Side-chain choices in a minibinder against NEURL4

The starting design is a helical minibinder of 93 residues, modelled against a stretch of human Neuralized-like protein 4 (NEURL4). None of these binders has been made or assayed; structures and outcomes alike are computed.

Target sequence: TLEFLENHGKNILLSNGNRTATRVASYNQGIVVINQPLVPQLLVQVRIDFLNRQWTSSLVLGVITCAPERLNFPASACALKRAAWLLRGRGVFHNGLKICEKFGPNLDTCPEGTILGLRLDSSGGLHLHVNGVDQGVAVPDVPQPCHALVDLYGQCEQVTIVNP

Starting design: SDAYRLFFEAKRIIERGGDPEEALKKAKEAFELFIKEGNLDFAAMTAIMIVELLKKLGKDPEEIKKWIEIAIELAEKAGNKWIVELARKLEKE

On the binder's first helix, Y4, R5 and F8 gather around target F50, while K11 and R12 form salt bridges with target E157. From the third and fifth helices, binder D41, F42, W82 and I83 cover a hydrophobic patch formed by target L13 and V24. Each variant mutates the best binder so far, the incumbent, and is compared with it.

What does I83→L do in the fifth helix?

Result: It gives a slightly better predicted binder, which becomes the incumbent. Leucine only grazes target L13, where isoleucine rested firmly, but binder M45 now settles against L13. Moving the side chain's branch point may let this neighbor fit better.

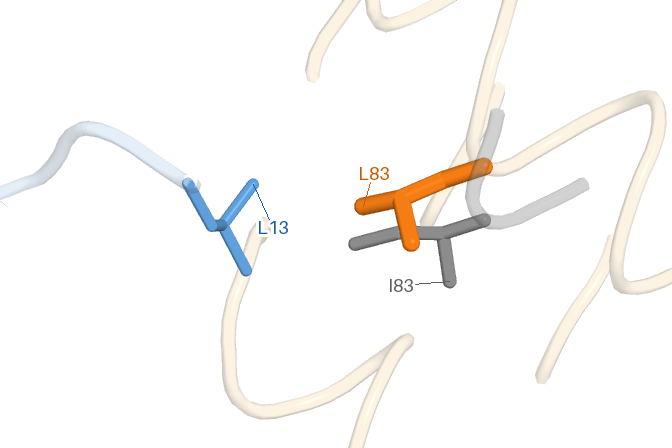
I83→L beside target L13, with the old side chain gray, the new one orange and target residues blue. Only one of the repeated predictions is pictured each time, with dashes for its possible hydrogen bonds; the text follows the consensus of the predictions, so the two can differ.

How does M45→V fare in the third helix?

Result: It is predicted to be neutral, and methionine stays. The shorter valine scarcely reaches target L13 and leaves V24. Shifts elsewhere may compensate, including a new salt bridge from binder R5 to target E112.

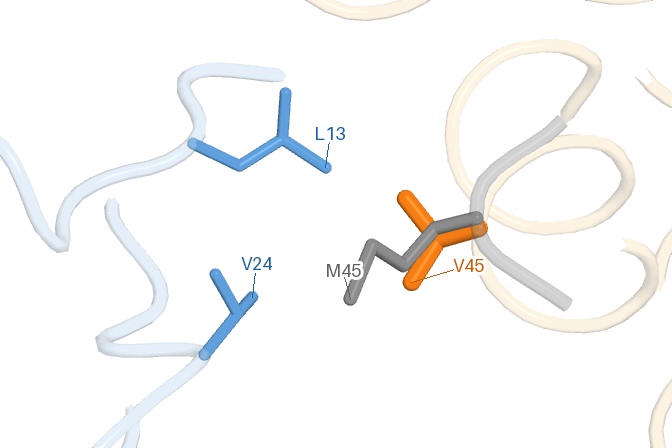
M45→V with target L13 and V24.

What happens with N80→W, in a binder loop?

Result: It is predicted to be strongly deleterious and is dropped. Asparagine sits at the fringe of target L13, and with tryptophan the binder cannot be placed reliably. The bulky ring may crowd the interface or distort the loop, but there are no dependable contacts to check.

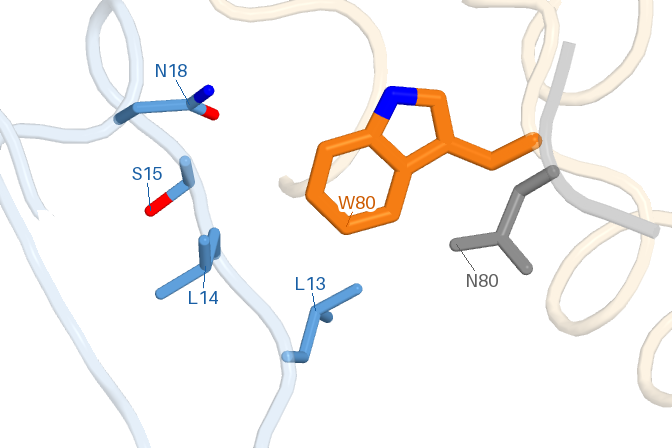
N80→W with target L13, L14, S15 and N18.

What about tryptophan in the third helix, M45→W?

Result: The mutation is predicted to be harmless but no improvement, so the incumbent stands. Like methionine, the ring lies against target L13 and V24. Binder K11 gains contact with V24 while binder D41 and W82 lose contacts on the patch, perhaps an even trade.

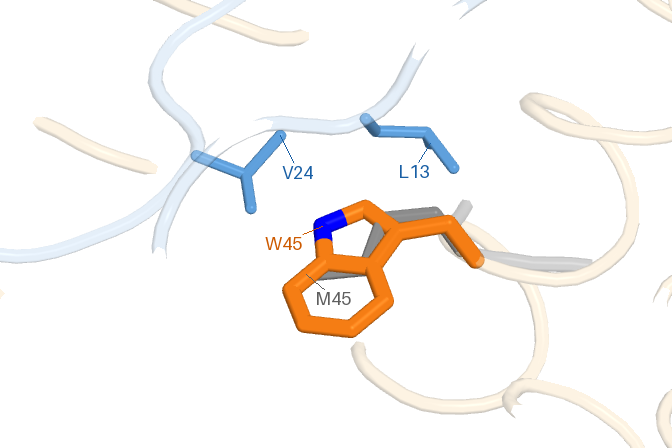
M45→W with target L13 and V24.

What does adding a hydroxyl through F8→Y do?

Result: By the model, this variant is far less likely to bind, and phenylalanine stays. The original ring nests among target T22, F50 and E157, whereas tyrosine yields no trustworthy arrangement of the complex. The site plausibly lacks the room or the hydrogen-bond partner that a buried hydroxyl needs.

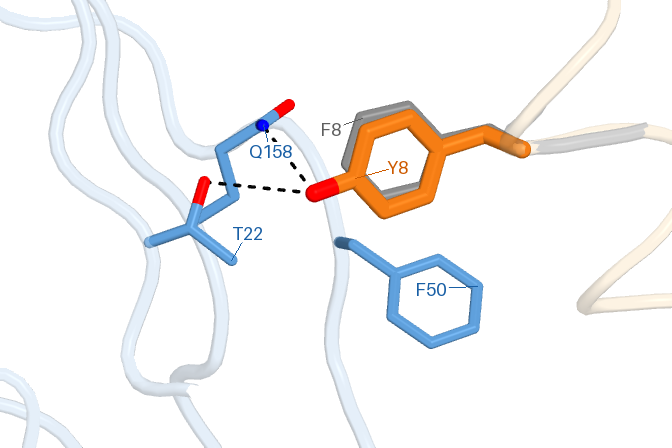
F8→Y with the binders superimposed, beside target T22, F50 and Q158.

How does M45→F compare with the incumbent?

Result: It is predicted to stabilize the complex and is carried forward. Phenylalanine keeps methionine's contacts with target L13 and V24, and binder K11 replaces binder W82 against V24. Tryptophan touches the same residues without benefit, so the contacts alone do not explain the gain. The smaller ring may simply match the patch's shape better.

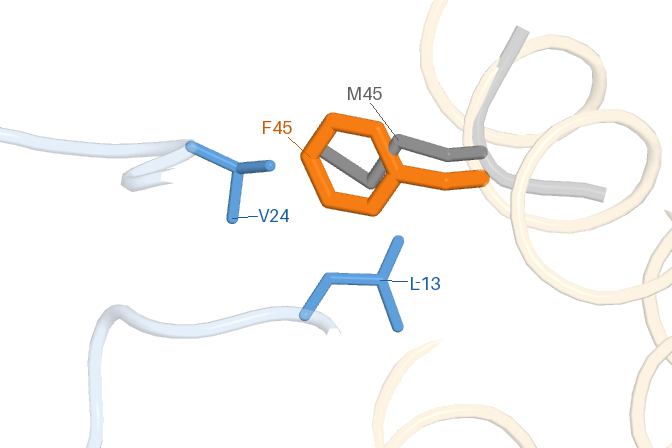
M45→F with target L13 and V24.

What follows from K11→H in the first helix?

Result: The variant is a poorer predicted binder and is set aside. Lysine lies along target V24 and pairs with target E157. Histidine, shorter and mostly uncharged, only brushes V24 and loses the salt bridge. New contacts from binder R12 and R16 to target N52 and Q54 apparently fall short of compensating.

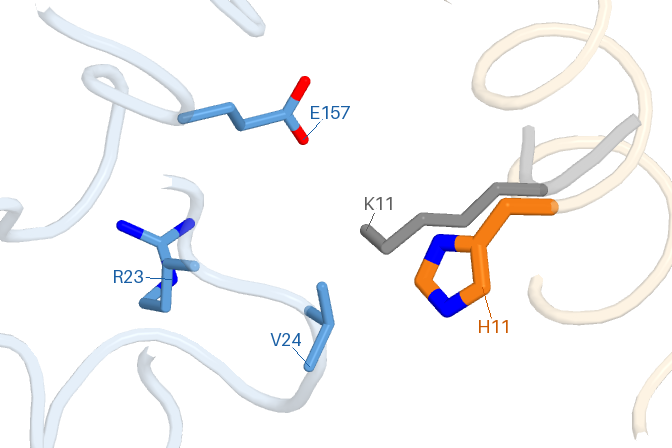
K11→H with target R23, V24 and E157.

What is the effect of the loop mutation N39→S?

Result: It is predicted to be harmful, so asparagine remains. A faint contact with target S15 disappears, although binder R12 and W82 gain contacts elsewhere. These changes do not readily explain the outcome; asparagine may help shape the loop leading into the third helix.

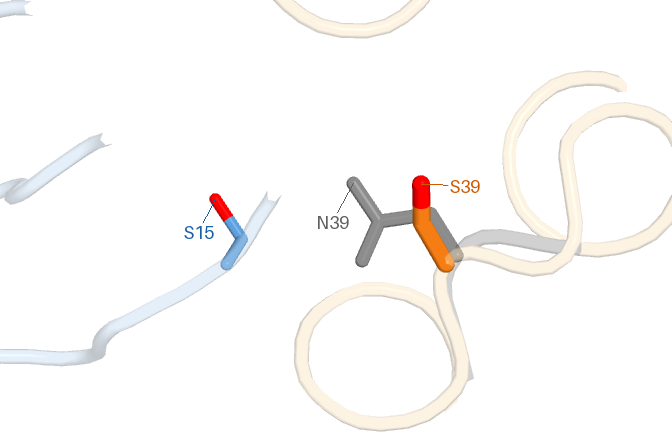
N39→S with target S15.

How does the first helix take Y4→K?

Result: The mutation is predicted to destabilize the complex greatly and is rejected. Tyrosine rests on target F50 and Q158 and hydrogen-bonds to S15. Lysine still meets F50 and hydrogen-bonds to Q158, but binder R12 loses its bond to the backbone of target L51, and binder D41 and F42 lose contacts on the hydrophobic patch. Removing the ring may alter how the whole binder sits.

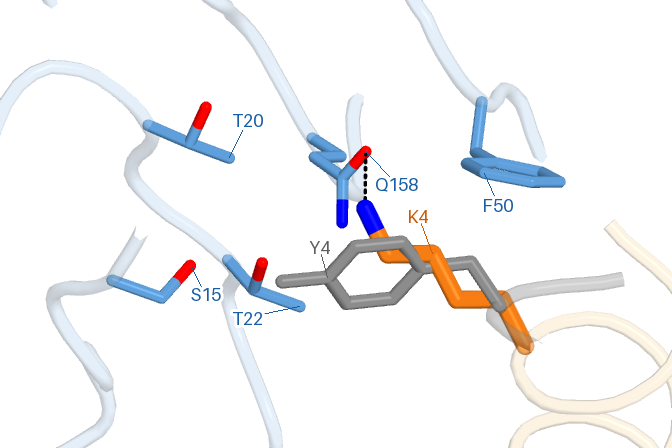
Y4→K with target S15, T20, T22, F50 and Q158.

What comes of exchanging one positive side chain for another, K11→R?

Result: This is a better predicted binder and the new incumbent. The contacts offer little explanation: in this model arginine only skims target V24 and A25 and lacks lysine's salt bridge. Meanwhile binder R12 gains contact with target N52, and binder D41 leaves target L13.

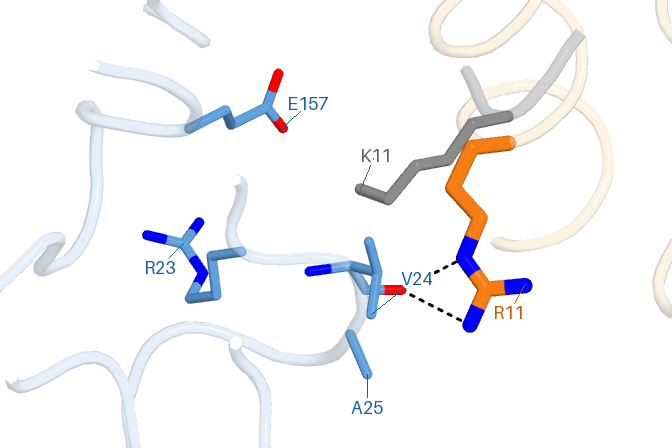
K11→R with target R23, V24, A25 and E157.

Where does Y4→T leave the design?

Result: It is less likely to bind, by the model, and is not kept. Threonine retains target F50 but gives up S15 and Q158, and binder F42 draws away from target S15 and V24. As with lysine, losing the ring seems to disturb packing beyond the mutated position.

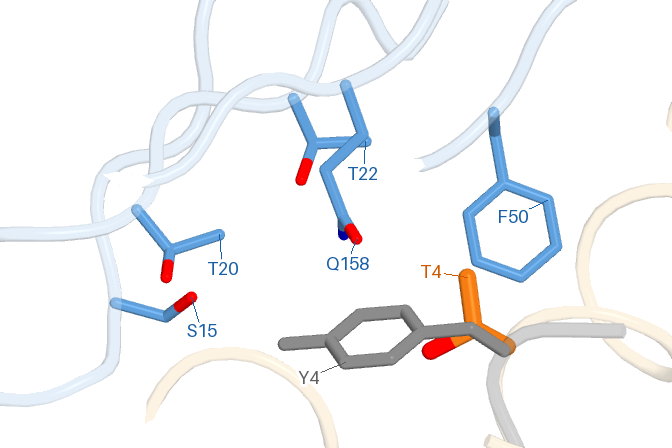
Y4→T with target S15, T20, T22, F50 and Q158.

And what does Y4→F do at the same position?

Result: It is predicted to be beneficial and joins the incumbent. Phenylalanine stays against target F50 without the hydrogen bond to S15 or, in this model, the contact with Q158. Binder D41 returns to target L13 as binder L83 leaves it. Taken with lysine and threonine, this suggests that the aromatic ring matters and the hydroxyl is dispensable.

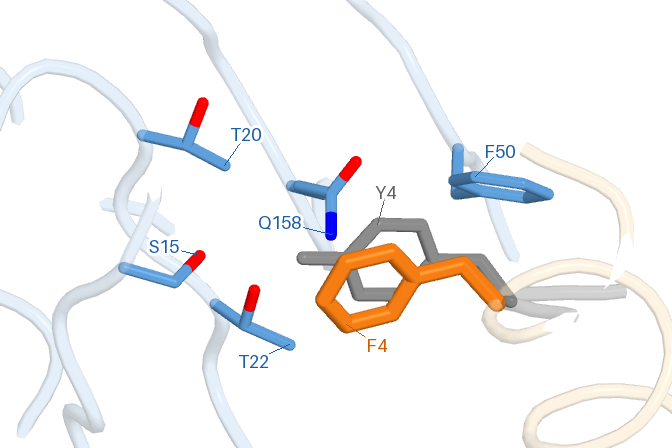
Y4→F with target S15, T20, T22, F50 and Q158.

What changes when D41→E lengthens an acidic side chain in the third helix?

Result: The mutation is predicted to be helpful and is retained. Aspartate contacts target L13, while glutamate spans L13 and S15. Binder W82 and L83 also close onto L13, and binder E15 no longer sits near the like charge of target E157. The extra methylene probably supplies useful reach, though these other shifts may contribute.

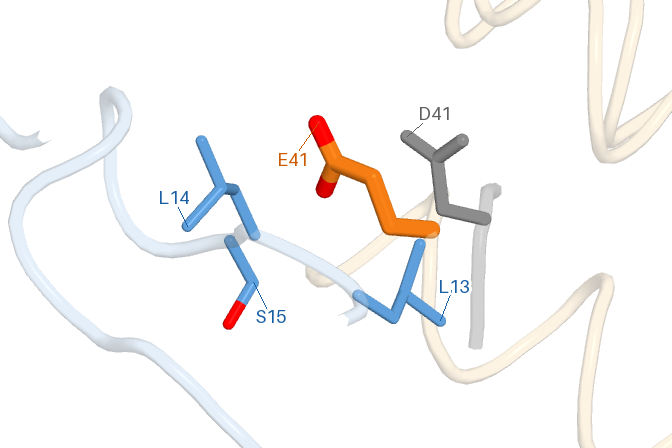
D41→E with target L13, L14 and S15.

How does R5→Y fare in the first helix?

Result: Its predicted effect is neutral, leaving the incumbent unchanged. Arginine by now makes only glancing contact with target F50, and tyrosine does the same. The position seems too peripheral for a ring to add useful packing.

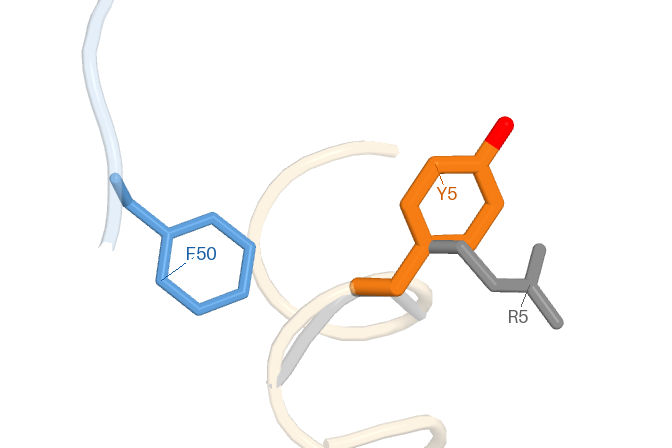
R5→Y with target F50.

What does R11→F bring?

Result: It is predicted to be deleterious, so arginine stays. In the current incumbent's model, R11 lies along target V24 and A25, hydrogen-bonds to the backbone of target R23 and S26, and forms a salt bridge with target E157, despite R23's nearby positive charge. Phenylalanine keeps only the V24 contact. As with histidine, a ring appears a poor substitute for a long, positive hydrogen-bond donor.

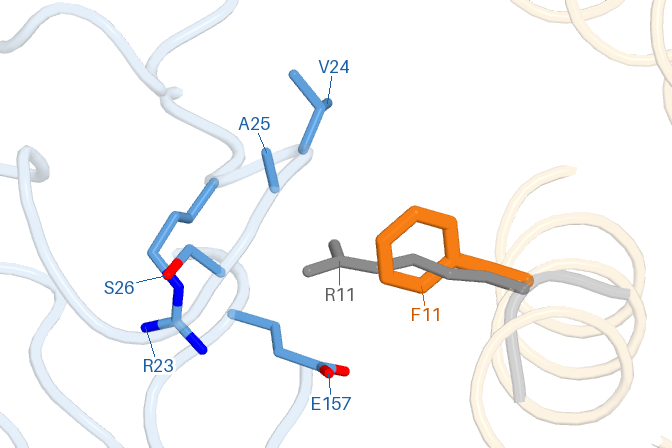
R11→F with target R23, V24, A25, S26 and E157.

What happens with F42→K in the third helix?

Result: The variant is a far poorer predicted binder and is discarded. Phenylalanine sits among target L13, S15, T22 and V24; with lysine, the model finds no convincing way to dock the binder. Burying a flexible, charged chain in place of that ring is probably too costly.

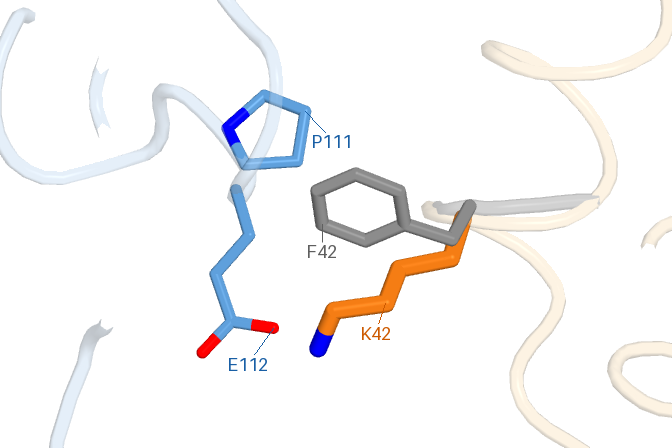
F42→K with the binders superimposed, beside target P111 and E112.

The best design overall carries Y4→F/K11→R/D41→E/M45→F/I83→L. It is a far better predicted binder than the start, and its interface is modelled with confidence.

Final design: SDAFRLFFEARRIIERGGDPEEALKKAKEAFELFIKEGNLEFAAFTAIMIVELLKKLGKDPEEIKKWIEIAIELAEKAGNKWLVELARKLEKE

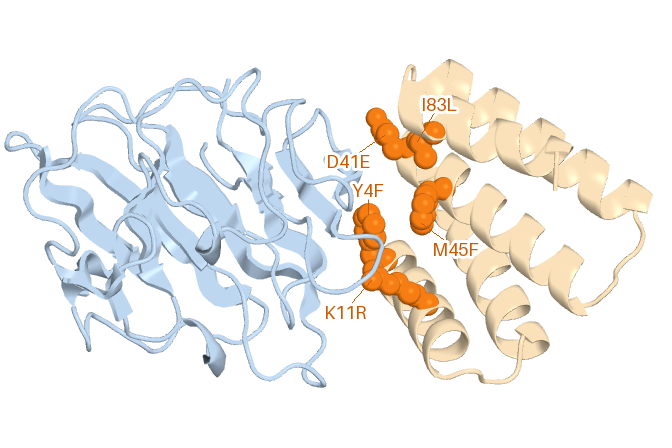
The final complex, with the target pale blue, the binder pale orange and side chains that differ from the start as orange spheres.

What, then, does this target want from a binder? The predictions favor phenylalanine at binder positions 4 and 8, against target F50, and at 42 and 45, over target L13 and V24. Around that patch they favor glutamate at binder position 41 and, slightly, leucine at 83, alongside binder W82. At the polar edge they favor a long, positive side chain at position 11, preferably arginine, which in the final model reaches the target backbone and joins binder R12 in pairing with target E157.

The predictions argue against lysine or threonine at binder position 4, a hydroxyl on the ring at 8, histidine or phenylalanine at 11, and lysine at 42. Extra bulk alone earns no predicted gain at 45, nor does tyrosine at 5. They also favor keeping the binder's loop residues N39 and N80, where the substitutions tried are predicted to be harmful even though both asparagines hardly meet the target.